Designing a nanobody against a Fulvivirga thioesterase

The target was a thioesterase from Fulvivirga, possibly a single domain of the protein.

Target sequence: MKQFITRFEVKWSDVDPNMHLRHTVYLDYADQARIRFFDRNGLAFRRLQELGVGPIIFGTQTNYLREIMLTEKLSMDCHLVELSPDGRKWHIRHNVYKEDGTLAAELNYRGAWLDLQARKIVAPPEEVTRVMNLMGKESIEI

Starting nanobody: DVQLQESGGGLVQAGGSLRLSCAASGSVDDLVIMGWWRQAPGKEREFVARIMNGGDILLADSVKGRFTISIDSAENTLALQMNRLKPEDTAVYYCFASSNGDYWGQGTQVTVSS

Predicted complex (target, then binder):
Amino acid sequence: MKQFITRFEVKWSDVDPNMHLRHTVYLDYADQARIRFFDRNGLAFRRLQELGVGPIIFGTQTNYLREIMLTEKLSMDCHLVELSPDGRKWHIRHNVYKEDGTLAAELNYRGAWLDLQARKIVAPPEEVTRVMNLMGKESIEI
Amino acid sequence: DVQLQESGGGLVQAGGSLRLSCAASGSVDDLVIMGWWRQAPGKEREFVARIMNGGDILLADSVKGRFTISIDSAENTLALQMNRLKPEDTAVYYCFASSNGDYWGQGTQVTVSS
């Protein structure tokens, strides 16, 4: 088992009045999981700004399968499902696991890379495409 | 799809030990979590233990200090070592795995006599 995992503890502010994780918070956790992956692989937010590119999301699709409760520790993976040949369009999936290991949600993100200055969808620099292809794998640097 | 096959269940006296095994086959490279749940007669299925990618282990409070979970990633085999067994540990034990879906074994009976 070699998937990239980000862990979260559900906070008081993350739940609705029934003490269930609010549906919008799943998206916030997914954003953090992707940011953590990029940061761990040399593409922190500052580096993306220097490269002049940023991700843009065209659509999301989420299936909510099981409730997640206040104070529960959950885990989220990060998978590259598909990357276009030039790397400009991507499909990333996050599975969300309850503390007991059962699948709680599936989040699918479809997006592209935007040239921040030209404001056009572009093939990103090779540095970015290389990191995208590591998604869901351990990195080893020398 | 992932297929799970449990083994090692049986009858044991209170205070005794059993080791359960679960072999996983099929699309096993995508697995993130493996674990054990149990169901006693007339009760709901309850969590026992799970192990995640990176070796993160969680045990139910009722089995902490008595049960140990481990995985052989090369063989895709999950084990549950059960020590100091009590009559209340009597249940059908189910192997469990999760990735882009939840997968369950058929179950193995564990009976602890007093």
């Amino acid at each position: 088992m070699k998937q990239f995992i980000t862990r979260f503890e559900v906070k008081w502010s993350d739940v609705d009045p029934n003490m269930h994780l609010r549906h919008t918070v799943y998206l916030d956790y997914a954003d953090q999981a992707r940011i953590r992956f990029f940061d761990r692989n040399g593409l922190a937010f500052r580096r993306l700004q220097e490269l002049g590119v940023g991700p843009i999301i065209f659509g999301t699709q989420t299936n909510y399968l099981r409730e997640i409760m206040l104070t529960e520790k959950l885990s989220m993976d990060c998978h590259l499902v598909e990357l276009s040949p030039d790397g400009r369009k991507w499909h990333i999936r996050h599975n969300v696991y309850k503390e007991d290991g059962t699948l709680a949600a599936e989040l699918n993100y479809r997006g592209a890379w935007l040239d921040l200055q030209a404001r056009k969808i572009v093939a990103p620099p090779e540095e970015v495409t290389r990191v995208m292809n590591l998604m869901g794998k351990e990195s080893i640097e020398i | 799809d992932v297929q799970l096959q449990e083994s090692g269940g049986g009858l044991v006296q209170a205070g005794g030990s059993l080791r359960l095994s679960c072999a996983a086959s099929g699309s096993v490279d995508d697995l993130v979590i493996m674990g054990w749940w149990r169901q006693a007669p007339g009760k709901e299925r309850e969590f026992v233990a799970r192990i995640m990618n990176g070796g993160d282990i969680l045990l139910a409070d009722s089995v902490k200090g008595r049960f140990t979970i481990s995985i052989d990633s090369a063989e895709n085999t999950l084990a549950l070592q059960m020590n100091r067994l009590k009559p209340e540990d009597t249940a059908v034990y189910y192997c469990f795995a999760s990735s882009n879906g939840d997968y369950w074994g058929q179950g193995t009976q564990v009976t602890v006599s007093s």

The site spanned strands bearing target R7, S75, R93, N95 and Y97, plus nearby loop residues, including I5, R66 and the stretch from E99 to L103. Numbering runs sequentially along each chain and follows no antibody scheme. All structures and binding outcomes here are computational predictions, and none was measured. Each trial was compared with the best design so far, called the reference, and every change was made in the nanobody.

Trial 1. D102E lengthened a CDR3 acid that formed a salt bridge with target R66, lay against T102 and hydrogen-bonded to the L103 backbone. The calculation favored it, and it became the reference. Glutamate kept those interactions and also rested against target L103, so the extra methylene probably added packing without sacrificing the charge pair.

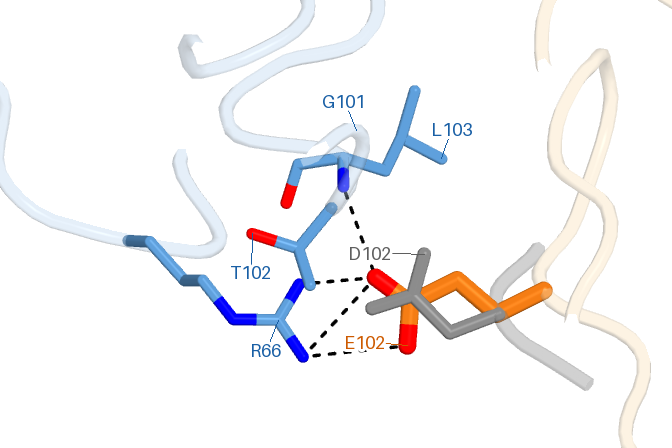
D102E, with the old side chain gray, the new one orange, and target R66, T102 and L103 blue. These views use one predicted model apiece and draw its polar contacts as dashes; only those that persist from model to model count as bonds in the text.

Trial 2. M52T+L58R+F96Y+E102D altered the residues touching target S75 (M52), E99 (L58), G101 and T102 (F96), and R66, T102 and L103 (E102). The set was predicted to be very harmful and was dropped. The nanobody could not be placed reliably, so no individual change could be blamed.

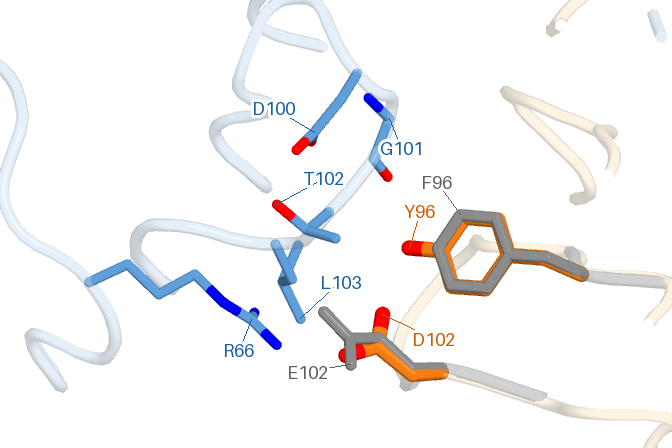
E102D and F96Y overlaid on the reference pose, near target R66 and D100 to L103.

Trial 3. S98N enlarged a CDR3 serine that sat against target Y97 and hydrogen-bonded to the G101 backbone. It was disfavored by the calculation, and serine stayed. Asparagine kept both interactions, but binder N100 lost its packing with target R93 and its hydrogen bond to N95. The extra bulk may have displaced the loop.

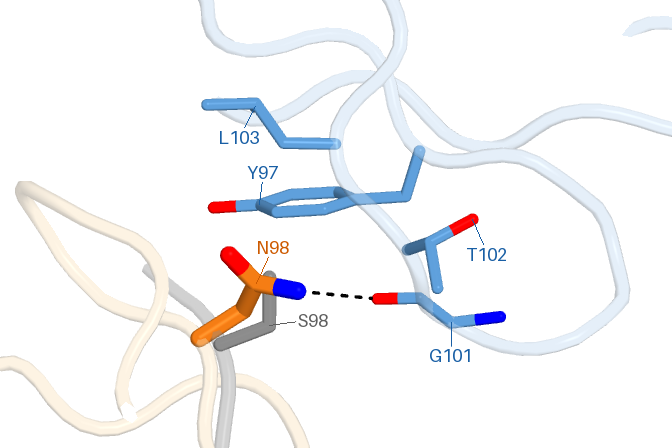
S98N beside target Y97, G101 and L103.

Trial 4. N100S shortened a CDR3 residue that leaned on target R93 and hydrogen-bonded to R93 and N95. It was predicted to be harmless, without a gain, and was not kept. Serine bonded to target R93, N95 and E138, perhaps offsetting the lost packing.

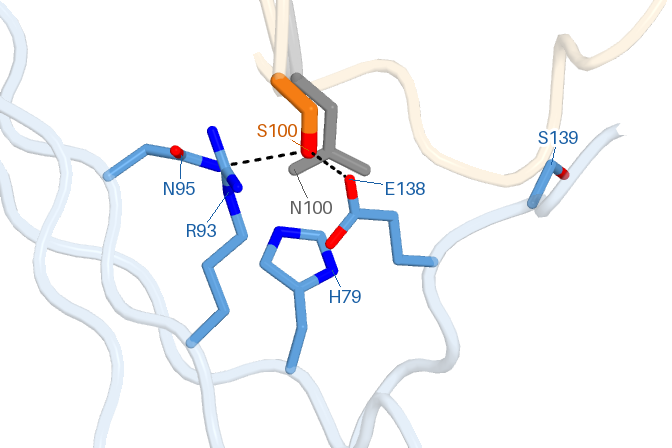
N100S among target R93, N95 and E138.

Trial 5. D29E+V32I+D56T+F96V began in CDR1, where D29 grazed target Q3 and V32 contacted Q3 and Y97. In CDR2, D56 formed a salt bridge with target R7, while F96 in CDR3 covered target G101 and T102. The calculation strongly disfavored the combination, which was discarded. No dependable pose emerged. Removing the acid and the aromatic ring could both have been costly, but their effects were not separated.

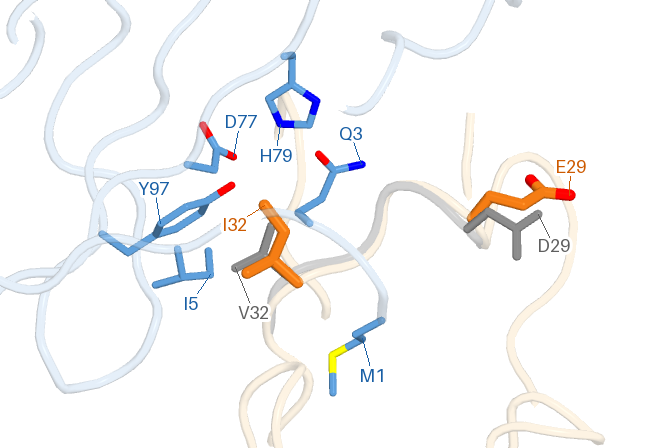
V32I and D29E overlaid on the reference pose, near target Q3, D77 and Y97.

Trial 6. S98V put a branched, nonpolar residue in place of the serine touching target Y97 and the G101 backbone. The prediction was that it would be harmful, so the reference stood. Valine touched target Y97 and L103 but could not make the side-chain hydrogen bond. Binder F96 and E102 also lost contact with target T102, and binder N100 lost its bond to N95. As with asparagine, a larger residue seemed to unsettle its neighbors.

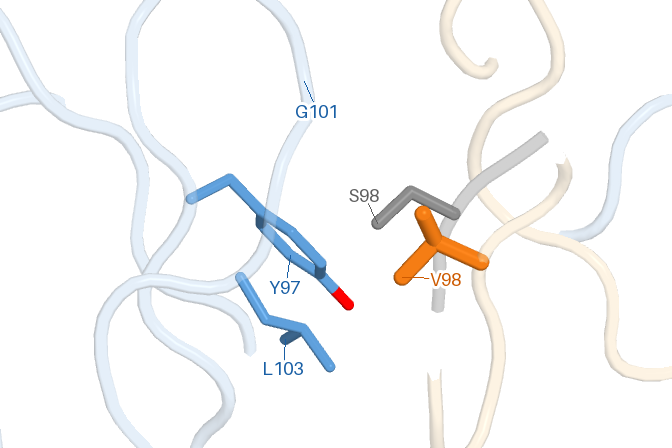
S98V next to target Y97, G101 and L103.

Trial 7. I33Y+E102D enlarged a CDR1 residue lying against target Y97 and G101 and shortened the acid paired with target R66. This pair was predicted to be severely harmful and was set aside, with no trustworthy pose. The variant was simply the starting design plus I33Y, and that design had docked with D102, so the tyrosine was the likely problem, probably through crowding.

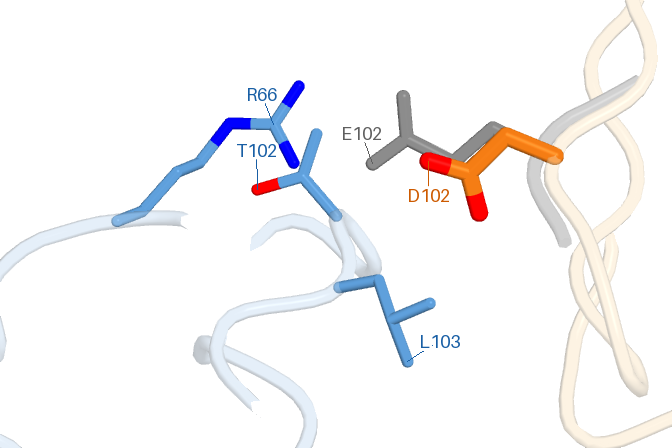
E102D overlaid on the reference pose, with target R66, T102 and L103.

Trial 8. N53G+G55D changed CDR2, where N53 hydrogen-bonded to the target Q3 backbone and G55 had no consistent contact. Favored by the calculation, the pair entered the reference. G53 only skimmed the target's N-terminal residues, and binder S98 lost contact with target Y97, but D55 formed a salt bridge with target K2. That charge pair or glycine's backbone freedom may have helped; neither change was tested alone.

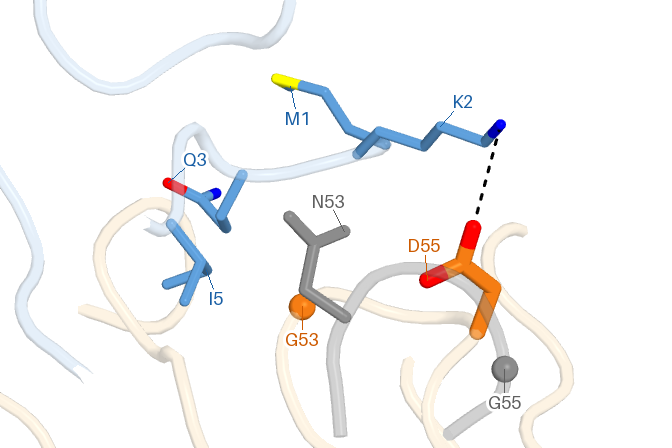
N53G and G55D beside target M1, K2, Q3 and I5.

Trial 9. M52I+L58K+S99G+G101R involved CDR2 residues touching target S75 (M52) and E99 (L58). In CDR3, S99 bonded through its backbone to target N95, and binder G101 brushed target L103. The calculation was indifferent to the set, and it was not adopted. I52 reached target I5 as well as S75, K58 stayed against E99, G99 bonded to both N95 and Y97, and R101 found no lasting partner. Further contacts appeared at target R7, R93 and Y97, so the contacts did not explain the lack of gain.

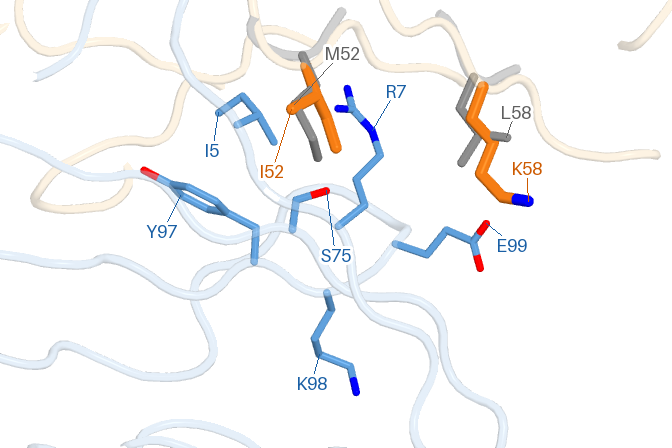
M52I and L58K near target I5, S75 and E99.

Trial 10. I33V trimmed a methyl group from the residue against target Y97 and G101. This was predicted to be helpful and was carried forward. Valine kept both contacts, and binder M52 now touched target Y97 too. Together with the tyrosine result, this suggested a tight spot where a smaller hydrophobic residue let its neighbors settle closer.

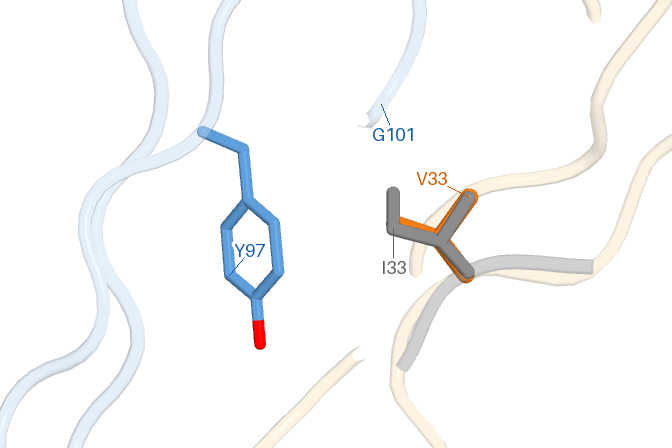
I33V against target Y97 and G101.

Trial 11. N100S was applied to the updated reference, where the asparagine still lay against target R93 and bonded to R93 and N95. The calculation neither favored nor disfavored it, and asparagine remained. This time serine touched target R93 without hydrogen bonding, suggesting that those bonds contributed little overall.

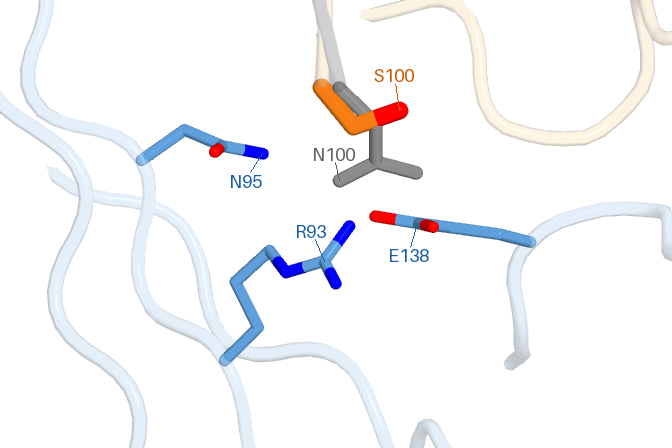
N100S with target R93, N95 and E138.

Trial 12. L58K placed a positive charge where leucine rested against target E99. It was predicted to be harmless but no better, so leucine was retained. Lysine touched target E99 without forming a salt bridge, and binder D29 lost a backbone bond to target Q3. Nearby opposite charges need not pair, especially if water can reach them.

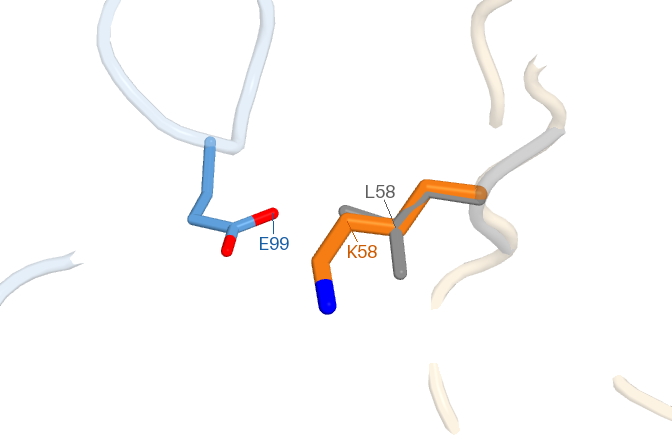
L58K beside target E99.

Trial 13. M52I+S98A+S99G+G101R replaced M52, which touched target S75 and Y97; S98, bonded to the target G101 backbone; S99, backbone-bonded to target N95; and binder G101, which grazed target L103. The calculation favored this set, making it the new reference. I52 contacted target I5 and S75, A98 traded the hydrogen bond for contact with Y97, and G99 bonded to N95 and Y97. R101 remained marginal, and binder D29 lost its bond to target Q3. Compact residues may have let CDR3 lie closer to the strand. S98A was a tempting explanation because trial 9 shared the other changes, but that variant also had I33 and K58, so the credit remained with the group.

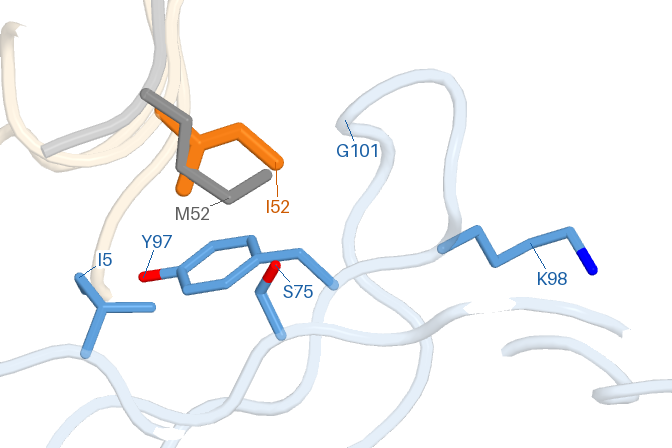
M52I near target I5, S75 and Y97.

Trial 14. G53L+E102H added bulk at a glycine skimming target Q3 and I5 and replaced the acid that paired with R66 and contacted L103. The pair was heavily disfavored by the calculation and was rejected. L53 merely brushed target M1. H102 touched target T102 and L103 and kept the backbone bond, but the salt bridge was gone. Binder I52 and N100 also lost packing with target S75 and R93, respectively. The missing charge pair was a plausible cause, though leucine might also have strained CDR2.

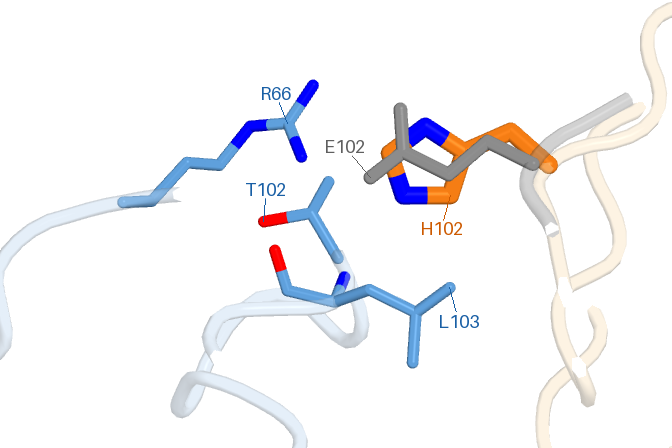
E102H with target R66, T102 and L103.

Trial 15. S27H+L31Y+V33D+R101F changed residues lightly touching target S139 (S27), Q3 (L31) and L103 (R101), along with the valine against target Y97 and G101. The calculation predicted great harm, and nothing was kept. The binding pose became uncertain. Putting a charge into the snug nonpolar contact at position 33 was a reasonable suspect, though the new rings might have interfered too.

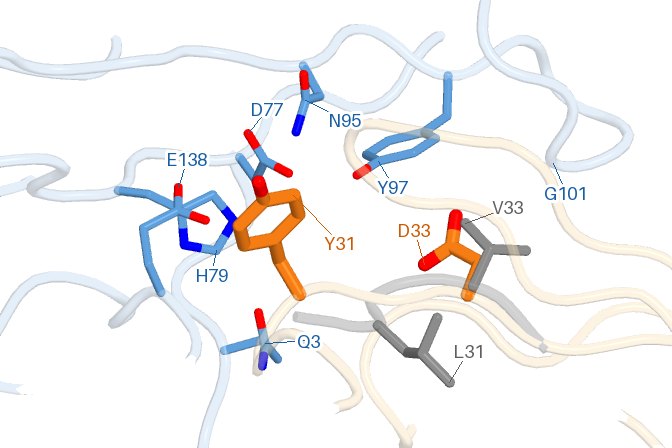
V33D and L31Y overlaid on the reference pose, near target Q3, Y97 and G101.

Trial 16. D30Q+I52N+N100E+E102Y altered the residues contacting target E138 and S139 (D30), I5 and S75 (I52), R93, N95 and E138 (N100), and R66 and L103 (E102). It was sharply disfavored by the calculation, leaving the reference unchanged. There was no credible pose to inspect. The set removed both a hydrophobic side chain and the acid facing target R66, and either could have mattered.

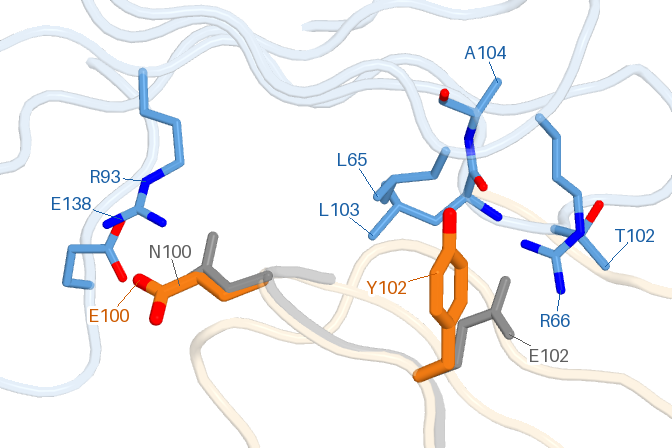
N100E and E102Y overlaid on the reference pose, near target R66, R93 and E138.

Trial 17. N100S now replaced an asparagine that lay against target R93 and bonded to N95 and E138. Once more it was predicted to be harmless, with no benefit, and was not adopted. Serine made only faint contact with target R93, N95, L103 and E106, reinforcing the inference that this side chain carried little of the interface.

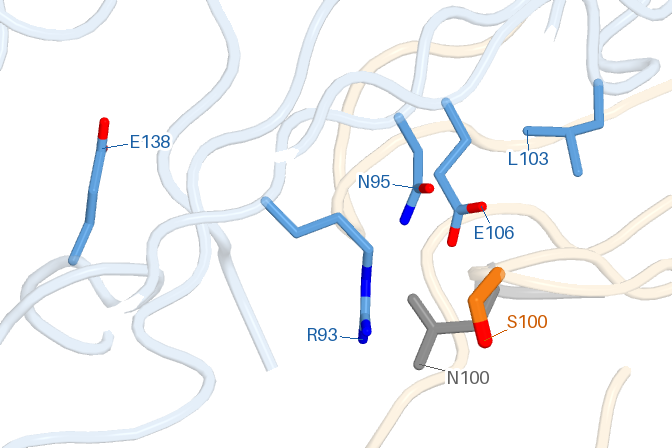
N100S near target R93, N95, L103 and E106.

Trial 18. N100D+R101S put an acid in place of the asparagine touching target R93, N95 and E138, and shortened the arginine grazing target L103. The calculation showed no preference, so the reference was retained. D100 gained a salt bridge with target R93 and kept the N95 bond but lost the one to E138, while S101 stayed peripheral. Repulsion from target E138 may have offset the new attraction.

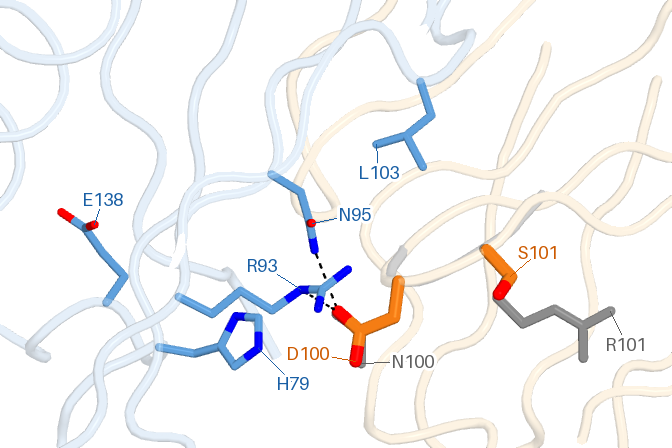
N100D and R101S near target R93, N95, L103 and E138.

The best design overall came from trial 13 and carried I33V+M52I+N53G+G55D+S98A+S99G+G101R+D102E. The calculation strongly favored it over the start and modelled its interface with confidence.

Final nanobody: DVQLQESGGGLVQAGGSLRLSCAASGSVDDLVVMGWWRQAPGKEREFVARIIGGDDILLADSVKGRFTISIDSAENTLALQMNRLKPEDTAVYYCFAAGNREYWGQGTQVTVSS

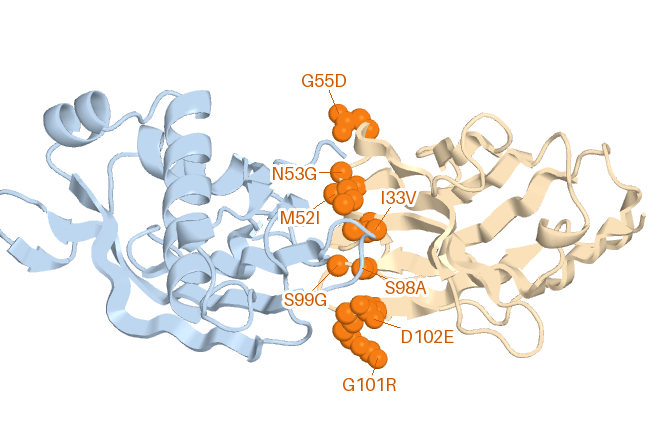
The final complex, with the target pale blue, the nanobody pale orange and side chains differing from the start as orange spheres.

The predictions favored compact nonpolar residues around target Y97 and G101: valine at binder 33 and, as part of a group, isoleucine at 52, alanine at 98 and glycine at 99, whose backbone bonded to target N95 and Y97. They also favored glutamate at binder 102, pairing with target R66 while lying against L103.

Binder W37, F47 and F96 covered the target loop from D100 to T102, R50 bonded to the target E99 backbone, V32 touched target D77 and Y97, D56 paired with target R7, and D30 contacted target E138 and S139. None was changed alone, so keeping them was prudent rather than proven necessary. G53 and D55 were favored together, although the salt bridge to target K2 was not among the final contacts. Binder 58 tolerated lysine, and 100 and 101 accepted small polar alternatives without gain.

The clearest things to avoid, by these predictions, were a bulky ring at binder 33 and asparagine or valine at 98. Variants that put a charge at 33, or removed the acids facing target R66 or R7, were also strongly disfavored, though always alongside other changes.